Side-chain changes in a nanobody directed at a DPANN nuclease-domain protein

Target sequence: MGIIFEVIDKINRKIHLSMERWSHIRQHHPNVEYSEEVRETLLHPDKIIMDEREGVENCFKYFKHKNQKSRFLKVVVRFLNTNGFVLSAHFVRDIR

Starting nanobody sequence: EVQLVESGGGLVQAGGSLRLSCVASGIILSKHYIAWYRQPPGNERDWVATIGKSFIAYADSVKGRFTVSRDNAKNTLYLQMNSLEPEDTATYYCWDYNNNIWGQGTLVTVSS

Predicted complex (target, then binder):
Amino acid sequence: MGIIFEVIDKINRKIHLSMERWSHIRQHHPNVEYSEEVRETLLHPDKIIMDEREGVENCFKYFKHKNQKSRFLKVVVRFLNTNGFVLSAHFVRDIR
Amino acid sequence: EVQLVESGGGLVQAGGSLRLSCVASGIILSKHYIAWYRQPPGNERDWVATIGKSFIAYADSVKGRFTVSRDNAKNTLYLQMNSLEPEDTATYYCWDYNNNIWGQGTLVTVSS
């Protein structure tokens, strides 16, 4: 199955976004317009908050030029050891 | 307020050893991913090592020579650097990945 991108994050972990997960994001959160927004959040997050779910992390990045009130992209990633994949992404108003 | 303060840098001859410290306040180090980075003179910052809750990783260039450890009682991270080479000359930073907070750095100079 297809891969939109694969990145190495700043602490040397591999994360991918599959075509299937990107289609899901586009369908449910159409204001996530570009997969590059997800890529940039993984490479240059403003904050990482550990989720209650084991192996799940929430990466946040502010996008100041979005024409909307919810300007933090929240990218949800699941890790199995040092390999991760994007579960979801959507814009939120603040990091909570 | 979150602060990270590195120390232990200095001048050392090739083949020597140094131990760097990173003292944290405002966070509990063991609950975050903390990384060591280094910036050689005139170059970009390079990843050196990461320590998390149950995760430790090293750059290939330092494996077997550098060791990261953590003293939870002192909320302090250490970088033990052995068999130092002139190429290890850099300003060394600790970095709280979760909060995106950097320390001020400590300079290590390795002379030949």
């Amino acid at each position: 199955m297809g891969i939109i991108f694969e990145v190495i994050d700043k602490i040397n972990r591999k994360i991918h976004l599959s075509m299937e997960r990107w289609s899901h994001i586009r369908q449910h959160h159409p204001n996530v317009e570009y997969s590059e927004e997800v890529r940039e959040t993984l490479l240059h997050p403003d904050k990482i908050i550990m989720d209650e779910r084991e192996g799940v992390e929430n990466c946040f990045k502010y996008f100041k030029h979005k024409n909307q009130k919810s300007r933090f992209l929240k990218v949800v990633v699941r890790f199995l050891n040092t390999n991760g994949f994007v579960l979801s992404a959507h814009f939120v108003r603040d990091i909570r | 307020e979150v602060q990270l303060v590195e120390s232990g840098g200095g001048l050392v001859q090739a083949g020597g050893s140094l131990r760097l410290s990173c003292v944290a306040s405002g966070i509990i180090l063991s609950k975050h991913y903390i990384a060591w980075y280094r910036q050689p003179p005139g170059n970009e910052r390079d990843w050196v090592a990461t320590i998390g809750k149950s995760f430790i990783a090293y750059a290939d260039s330092v494996k077997g020579r550098f060791t990261v450890s953590r003293d939870n009682a002192k909320n302090t991270l250490y970088l033990q650097m052995n068999s130092l080479e002139p190429e290890d000359t850099a300003t060394y930073y600790c970095w709280d990945y979760n909060n995106n907070i950097w320390g001020q750095g400590t300079l290590v100079t390795v002379s030949s």

The target is a Phage-Barnase-EndoU-ColicinE5/D-RelE like nuclease 3 domain-containing protein from the DPANN group, possibly just one domain of it. The binder is a 112-residue nanobody (VHH), numbered sequentially along the chain and not by an antibody scheme. All structures and binding outcomes here are computed predictions, not measurements.

The site takes in the target's Asp9 to Arg13 turn, a stretch from helical Leu42 and Leu43 through Pro45 into the Asp46 to Met50 strand, and nearby Glu57 and Thr82. It mixes greasy side chains with charged ones and exposed backbone. The nanobody meets it with its three complementarity-determining regions (CDRs) and with framework residues Tyr37, which hydrogen-bonds to the Lys10 backbone, and Trp47, which rests against Ile11 and Asn12.

Each trial changes the nanobody and is compared with the template, the best design so far.

Trial 1. The change p.Tyr97Arg replaces a CDR3 ring that lies against the target's Ile11, Pro45 and Ile48. The predicted effect is negative. Arginine still touches both isoleucines and forms a salt bridge with Asp9, but it leaves Pro45 and brings its positive charge close to the target's Arg13. The new ion pair apparently cannot pay for that repulsion and the missing ring.

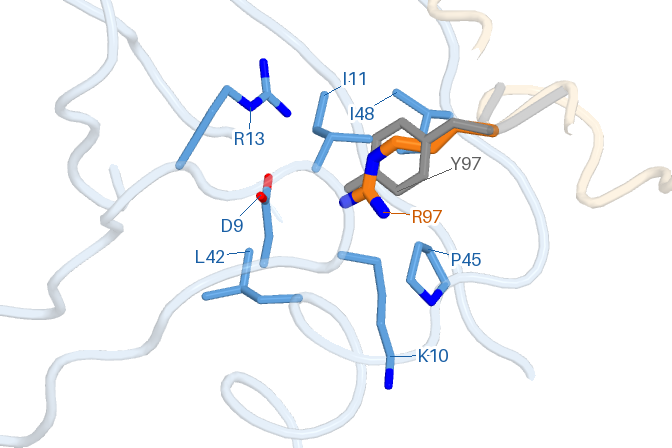
The p.Tyr97Arg change near target Asp9, Ile11, Arg13, Pro45 and Ile48, with the old side chain gray, the new one orange and target residues blue. In every panel, a dashed line is a polar contact in that particular model; the discussion ignores those that don't recur across predictions.

Trial 2. In CDR1, p.Ala35Ile enlarges a residue that only grazes the target's Ile11. The modelled interface deteriorates sharply. Isoleucine does make full contact with Ile11, but the nanobody's Trp47 comes away from the target's Asn12. A branched side chain probably crowds a spot that was already well filled.

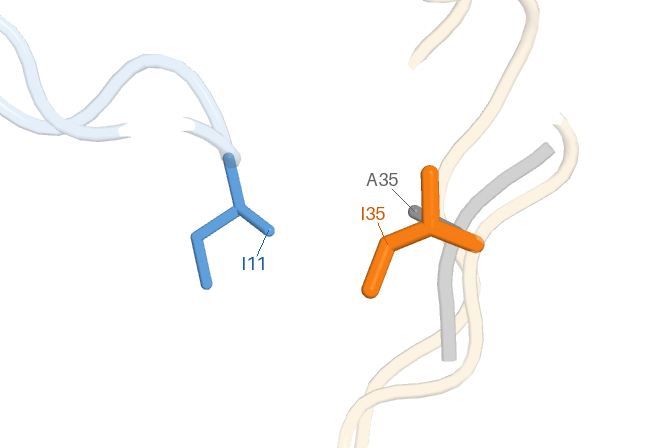
The p.Ala35Ile change beside target Ile11.

Trial 3. Tyr33 of CDR1 contacts the target's Ile11, Arg13, Met50 and Glu57 and hydrogen-bonds to Arg13 and Glu57. With p.Tyr33Asp, the nanobody is a far poorer predicted binder. No reliable binding arrangement emerges, so its contacts cannot be read. Aspartate might seem a good partner for Arg13, but it is short, offers little nonpolar surface and could be repelled by Glu57.

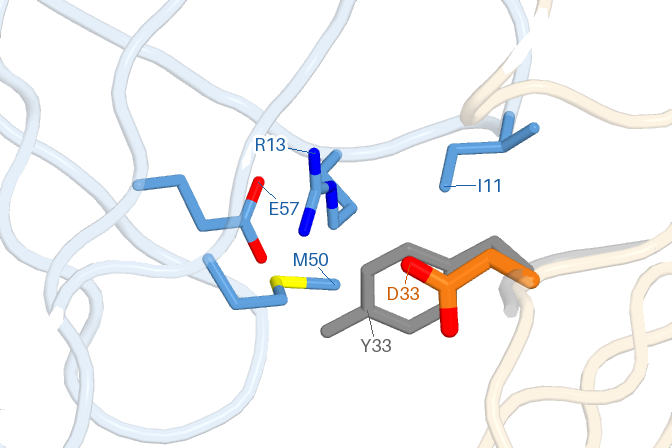
The p.Tyr33Asp variant laid onto the template's pose, with target Ile11, Arg13, Met50 and Glu57.

Trial 4. The combination p.Tyr33Phe + p.Thr50Asp + p.Tyr97Arg removes the hydroxyl of Tyr33, replaces a CDR2 threonine that touches the target's Ile11, and revisits the ring over Ile11, Pro45 and Ile48. The variant is much inferior by the score, and its placement on the target is uncertain. Phenylalanine cannot make the tyrosine's hydrogen bonds, and an acid is an awkward neighbor for Ile11. Only the arginine has been tried alone, so the blame cannot be divided.

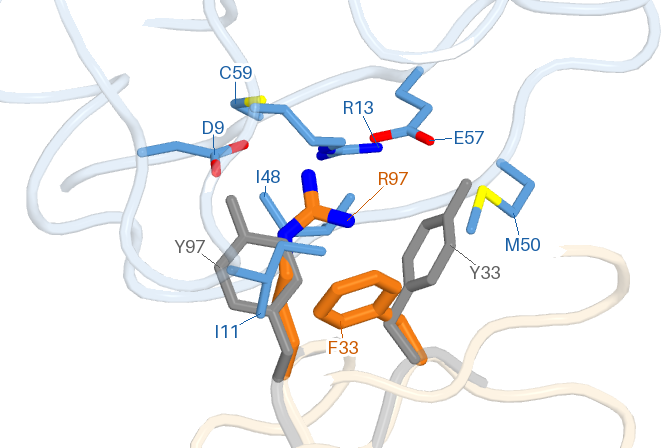
The p.Tyr33Phe and p.Tyr97Arg changes laid onto the template's pose, near target Asp9, Ile11, Arg13, Ile48, Met50 and Glu57.

Trial 5. In p.Tyr33Phe + p.Phe55Thr + p.Tyr97Ile, the same two tyrosines change along with a CDR2 phenylalanine that leans on the target's Thr82. The predicted effect is strongly negative, and the complex again has no dependable geometry. Giving up the Tyr33 hydroxyl and two aromatic rings at once may remove too much, although no single change is isolated.

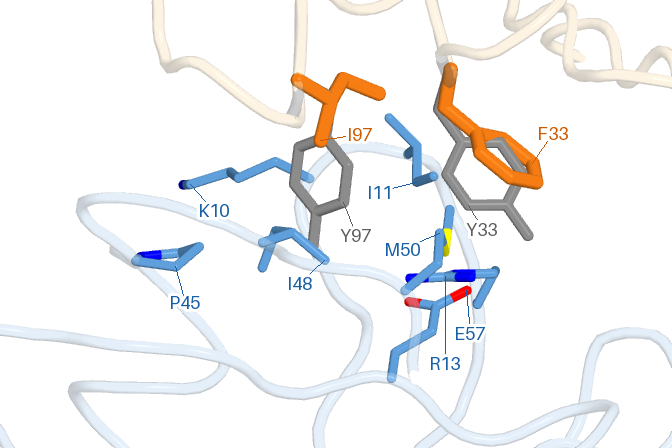
The p.Tyr33Phe and p.Tyr97Ile changes laid onto the template's pose, near target Ile11, Arg13, Pro45, Ile48, Met50 and Glu57.

Trial 6. Asn99 in CDR3 hydrogen-bonds to the target's Lys47, and p.Asn99Met swaps its amide for a nonpolar chain. The modelled interaction gets much weaker. Methionine merely rests against the lysine, while the nanobody's Tyr97 loses Pro45 and gains a hydrogen bond to Arg13. Lys47 seems to prefer a polar partner, which may also help position the loop.

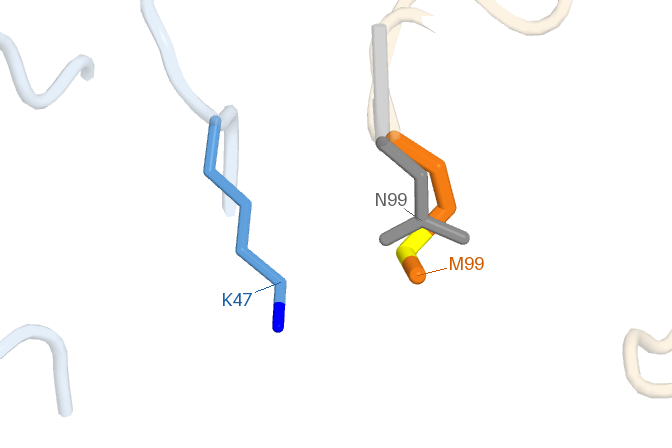
The p.Asn99Met change beside target Lys47.

Trial 7. With p.Tyr97Met, a flexible, uncharged chain takes the place of the ring on the target's Ile11, Pro45 and Ile48. This is a poorer predicted binder than the template. Like arginine, methionine keeps the isoleucines and misses Pro45. Since no charge is involved this time, the breadth of the ring probably matters in its own right.

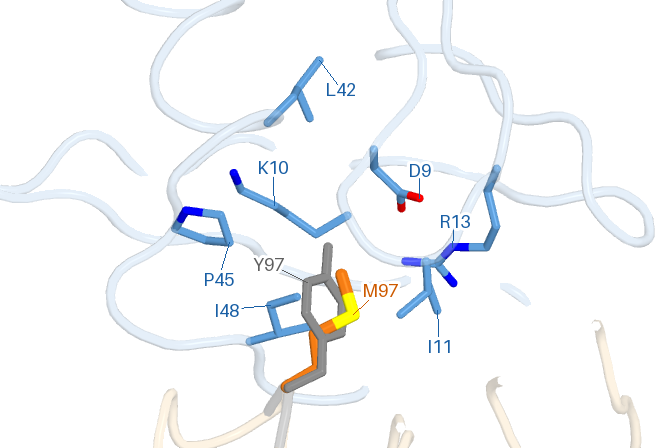
The p.Tyr97Met change among target residues including Ile11, Pro45 and Ile48.

Trial 8. Further along CDR3, p.Asn100Met replaces a residue that only brushes the target's Pro45 and Asp46. The modelled interface improves, and this variant becomes the template. Methionine settles against both residues, and the nanobody's Thr50 gains a hydrogen bond to the Ile11 backbone. The longer chain likely covers surface that asparagine left unused. The same substitution at position 99 cost a hydrogen bond to the target, whereas here there is none to lose.

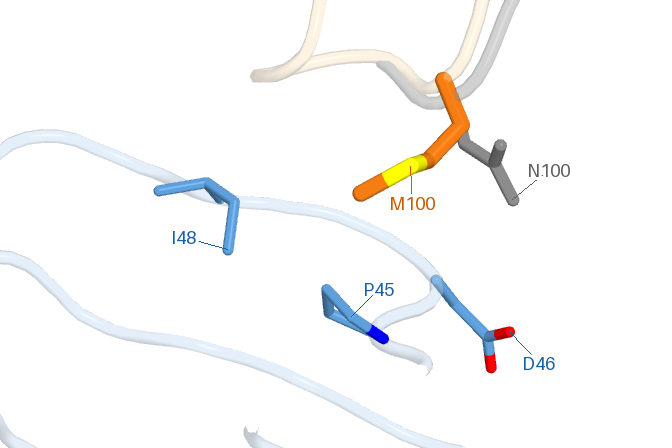
The p.Asn100Met change near target Pro45, Asp46 and Ile48.

Trial 9. Asn98 in CDR3 pairs backbone to backbone with the target's Ile48, and its side chain both touches that residue and hydrogen-bonds to its main chain. The change p.Asn98Trp proves far inferior by the score. Tryptophan spreads over Ile48, Ile49, Met50 and Glu57, but the bonds to Ile48 disappear. The nanobody's Tyr33 loses Met50 and yields its hydrogen bonds with Arg13 and Glu57 to Tyr97. The added bulk appears to disturb the pairing and its surroundings.

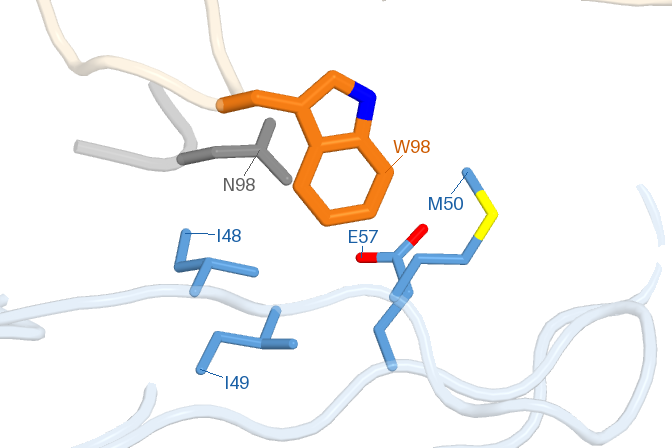
The p.Asn98Trp change with target Ile48, Ile49, Met50 and Glu57.

Trial 10. The change p.Asn98Asp keeps the size of the residue bonded to the target's Ile48 but turns its amide into an acid. The predicted effect is strongly negative, with no trustworthy model of the complex. Asparagine's side chain can donate a hydrogen bond to a backbone carbonyl and charged aspartate cannot, which may explain why matching the shape is insufficient.

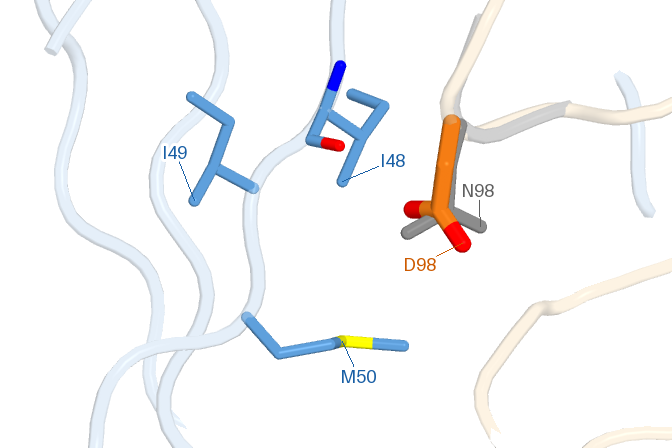
The p.Asn98Asp variant laid onto the template's pose, with target Ile48, Ile49 and Met50.

Trial 11. Next, p.Tyr97Leu puts a compact, branched side chain where the ring meets the target's Ile11, Pro45 and Ile48. The modelled interaction gets much weaker, and the nanobody finds no convincing position. Hydrophobicity alone seems inadequate here. Leucine lacks both the flat face of tyrosine and the reach of methionine or arginine, which may be why it costs more than they do.

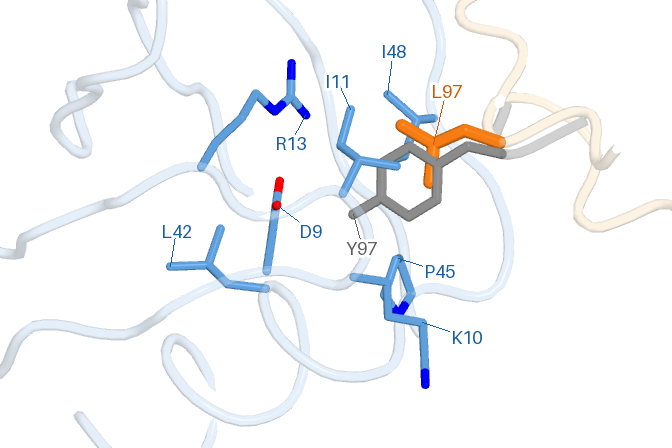
The p.Tyr97Leu change with target residues including Ile11, Pro45 and Ile48.

Trial 12. The set p.Phe55Tyr + p.Tyr97Trp + p.Asn99Asp alters the ring now touching the target's Arg13 and Thr82, the ring on Ile11, Pro45 and Ile48, and the amide bonded to Lys47. The result is a better predicted binder, and all three changes enter the template. Tyr55 keeps the phenylalanine's contacts, Trp97 extends the tyrosine's to Asp9 and Lys10, and Asp99 forms a salt bridge with Lys47. The nanobody's Tyr33 no longer lies against Glu57. A broader ring and a complementary charge are both plausible gains, but neither can be credited separately.

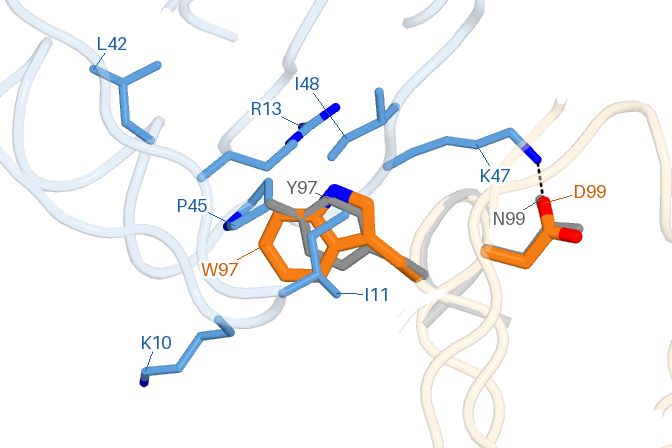
The p.Tyr97Trp and p.Asn99Asp changes near target Lys10, Ile11, Pro45, Lys47 and Ile48.

Trial 13. In CDR2, p.Gly52Tyr adds a side chain at a position with no lasting contact to the target. The predicted effect is positive, and the change is carried forward. The new ring lies on the target's Met50, while the nanobody's Tyr55 moves off Arg13. Aromatic rings pair well with methionine's sulfur-bearing chain, and this one probably fills room that glycine left empty.

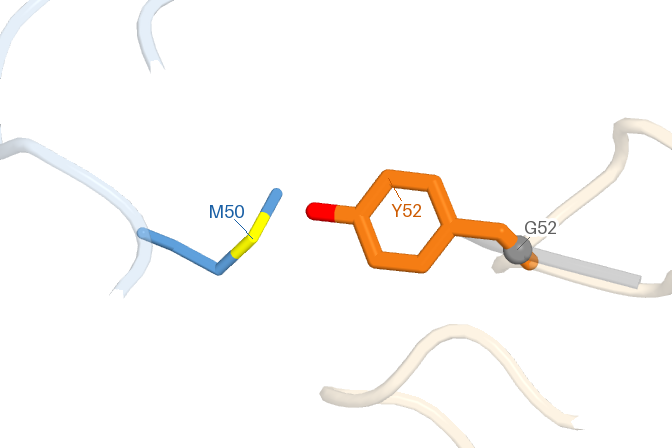
The p.Gly52Tyr change beside target Met50.

Trial 14. The set p.Tyr55Thr + p.Trp97Tyr + p.Asp99Glu shrinks the residue on the target's Thr82, shrinks the ring spanning Asp9, Lys10, Ile11, Pro45 and Ile48, and lengthens the acid paired with Lys47. The modelled interface deteriorates. Glu99 preserves the salt bridge, but Thr55 has no steady partner and Tyr97 holds only Ile11 and Ile48. The nanobody's Thr50 also loses its hydrogen bond, although Tyr33 and Asn98 regain packing on Glu57 and Ile48, respectively. Reduced aromatic coverage is a likely cause, but the three changes are not separated.

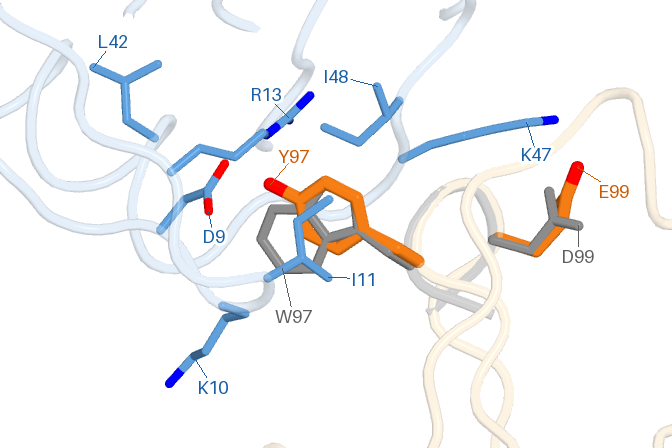
The p.Trp97Tyr and p.Asp99Glu changes near target Asp9, Lys10, Ile11, Lys47 and Ile48.

Trial 15. At the base of CDR3, p.Trp95Tyr trims a ring that now contacts the target's Lys10 and Ile11. By the score, the variant is far inferior. Tyrosine only skims Lys10 and loses Ile11, and new contacts from the nanobody's Tyr33 to Glu57 and Met100 to Ile48 do not compensate. The full width of tryptophan seems necessary to reach this turn.

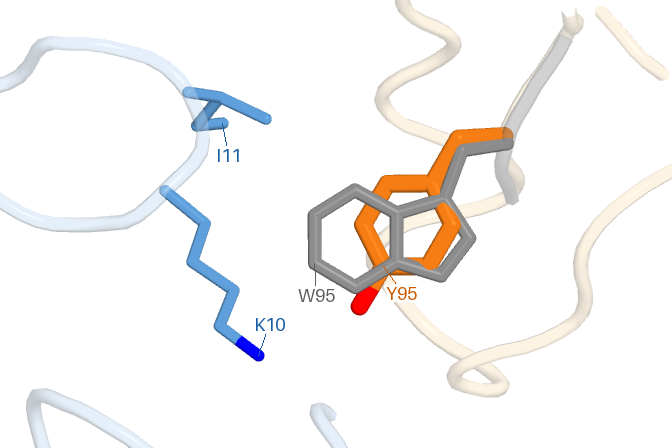
The p.Trp95Tyr change beside target Lys10 and Ile11.

Trial 16. The change p.Tyr52Ile exchanges the CDR2 ring on the target's Met50 for a branched aliphatic group. The modelled interaction becomes much weaker. Isoleucine meets Arg13 instead of Met50, and the nanobody's Tyr33 loses its hydrogen bond to Arg13 while gaining contact with Glu57. Since even glycine is tolerated here, the trouble may be interference near Arg13 as well as the lost ring.

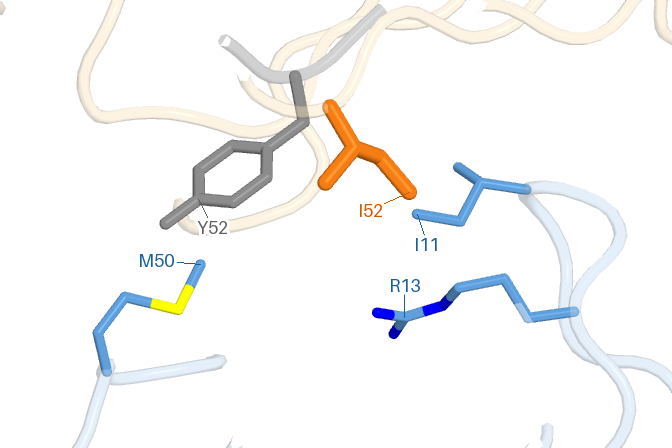
The p.Tyr52Ile change with target Ile11, Arg13 and Met50.

Trial 17. With p.Asn98Gln, the amide that hydrogen-bonds to the target's Ile48 backbone moves outward by one carbon. The nanobody is a poorer predicted binder. Glutamine keeps the main-chain pairing and touches Ile48 and Met50, but the side-chain hydrogen bond is gone. Keeping that pairing may explain why the penalty is milder than with tryptophan or aspartate.

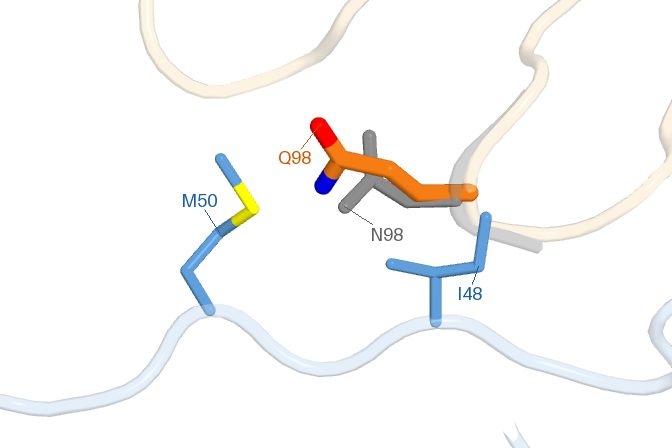
The p.Asn98Gln change near target Ile48 and Met50.

Trial 18. The change p.Asn98Arg puts a long, positive side chain in place of the asparagine bonded to the target's Ile48. The modelled interface deteriorates markedly. Arginine lies on Met50 and makes no hydrogen bond to Ile48. Elsewhere in the nanobody, Tyr52 loses Met50, Thr50 loses its packing on Ile11 and Tyr33 loses its bond to Arg13. As with tryptophan, a large residue appears to unseat its neighbors.

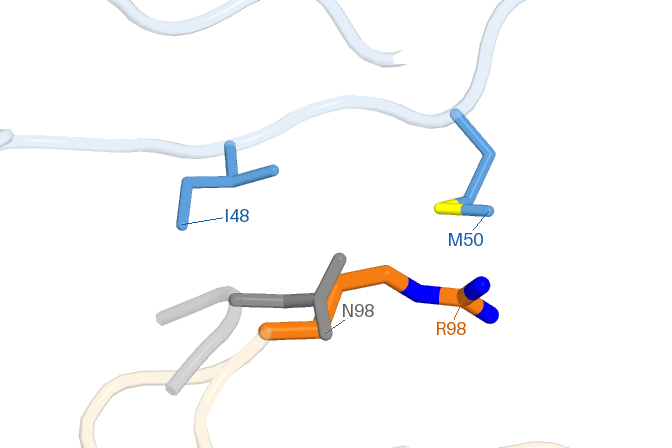
The p.Asn98Arg change near target Ile48 and Met50.

The best design overall is the template from trial 13, which carries p.Gly52Tyr + p.Phe55Tyr + p.Tyr97Trp + p.Asn99Asp + p.Asn100Met. It is a far better predicted binder than the starting nanobody, and its interface is modelled with confidence.

Final nanobody sequence: EVQLVESGGGLVQAGGSLRLSCVASGIILSKHYIAWYRQPPGNERDWVATIYKSYIAYADSVKGRFTVSRDNAKNTLYLQMNSLEPEDTATYYCWDWNDMIWGQGTLVTVSS

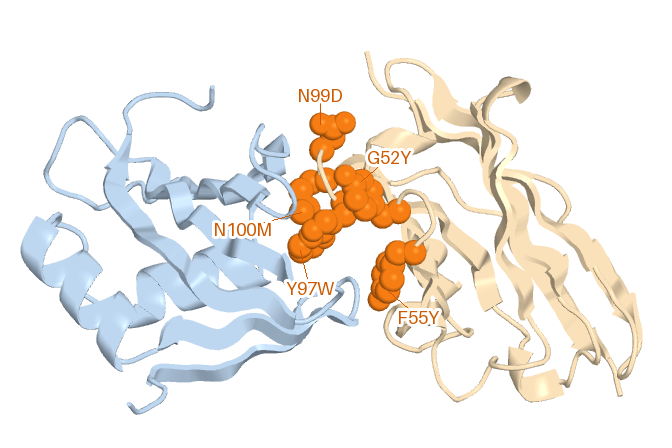
The whole final complex, with the target pale blue, the nanobody pale orange and side chains that differ from the start as orange spheres.

Against this target, the predictions favor broad aromatic surfaces around Ile11. In the nanobody, that means tryptophan at 95, a large ring at 97 (tryptophan in the best design) and Tyr33, which also hydrogen-bonds to the target's Arg13. Framework Trp47 and Tyr37, neither of them varied, complete the hold on this turn along with Thr50. Position 35 does better as alanine than as isoleucine.

Along the target's Pro45 to Met50 stretch, the predictions favor a different chemistry at each nanobody position: methionine at 100 for Pro45 and Asp46, a polar or acidic residue at 99 for Lys47, asparagine at 98 for the Ile48 backbone, and tyrosine at 52 for Met50. The best design also keeps a ring at 55 on the target's Thr82, though that position is never tested alone.

The predictions disfavor smaller or non-aromatic replacements for the central rings, an acid at 33, arginine at 97 near the target's Arg13, a nonpolar residue at 99, and every substitute tried for Asn98. Added bulk tends to help where it covers unused surface and to hurt where it displaces an existing hydrogen bond or crowds a neighbor.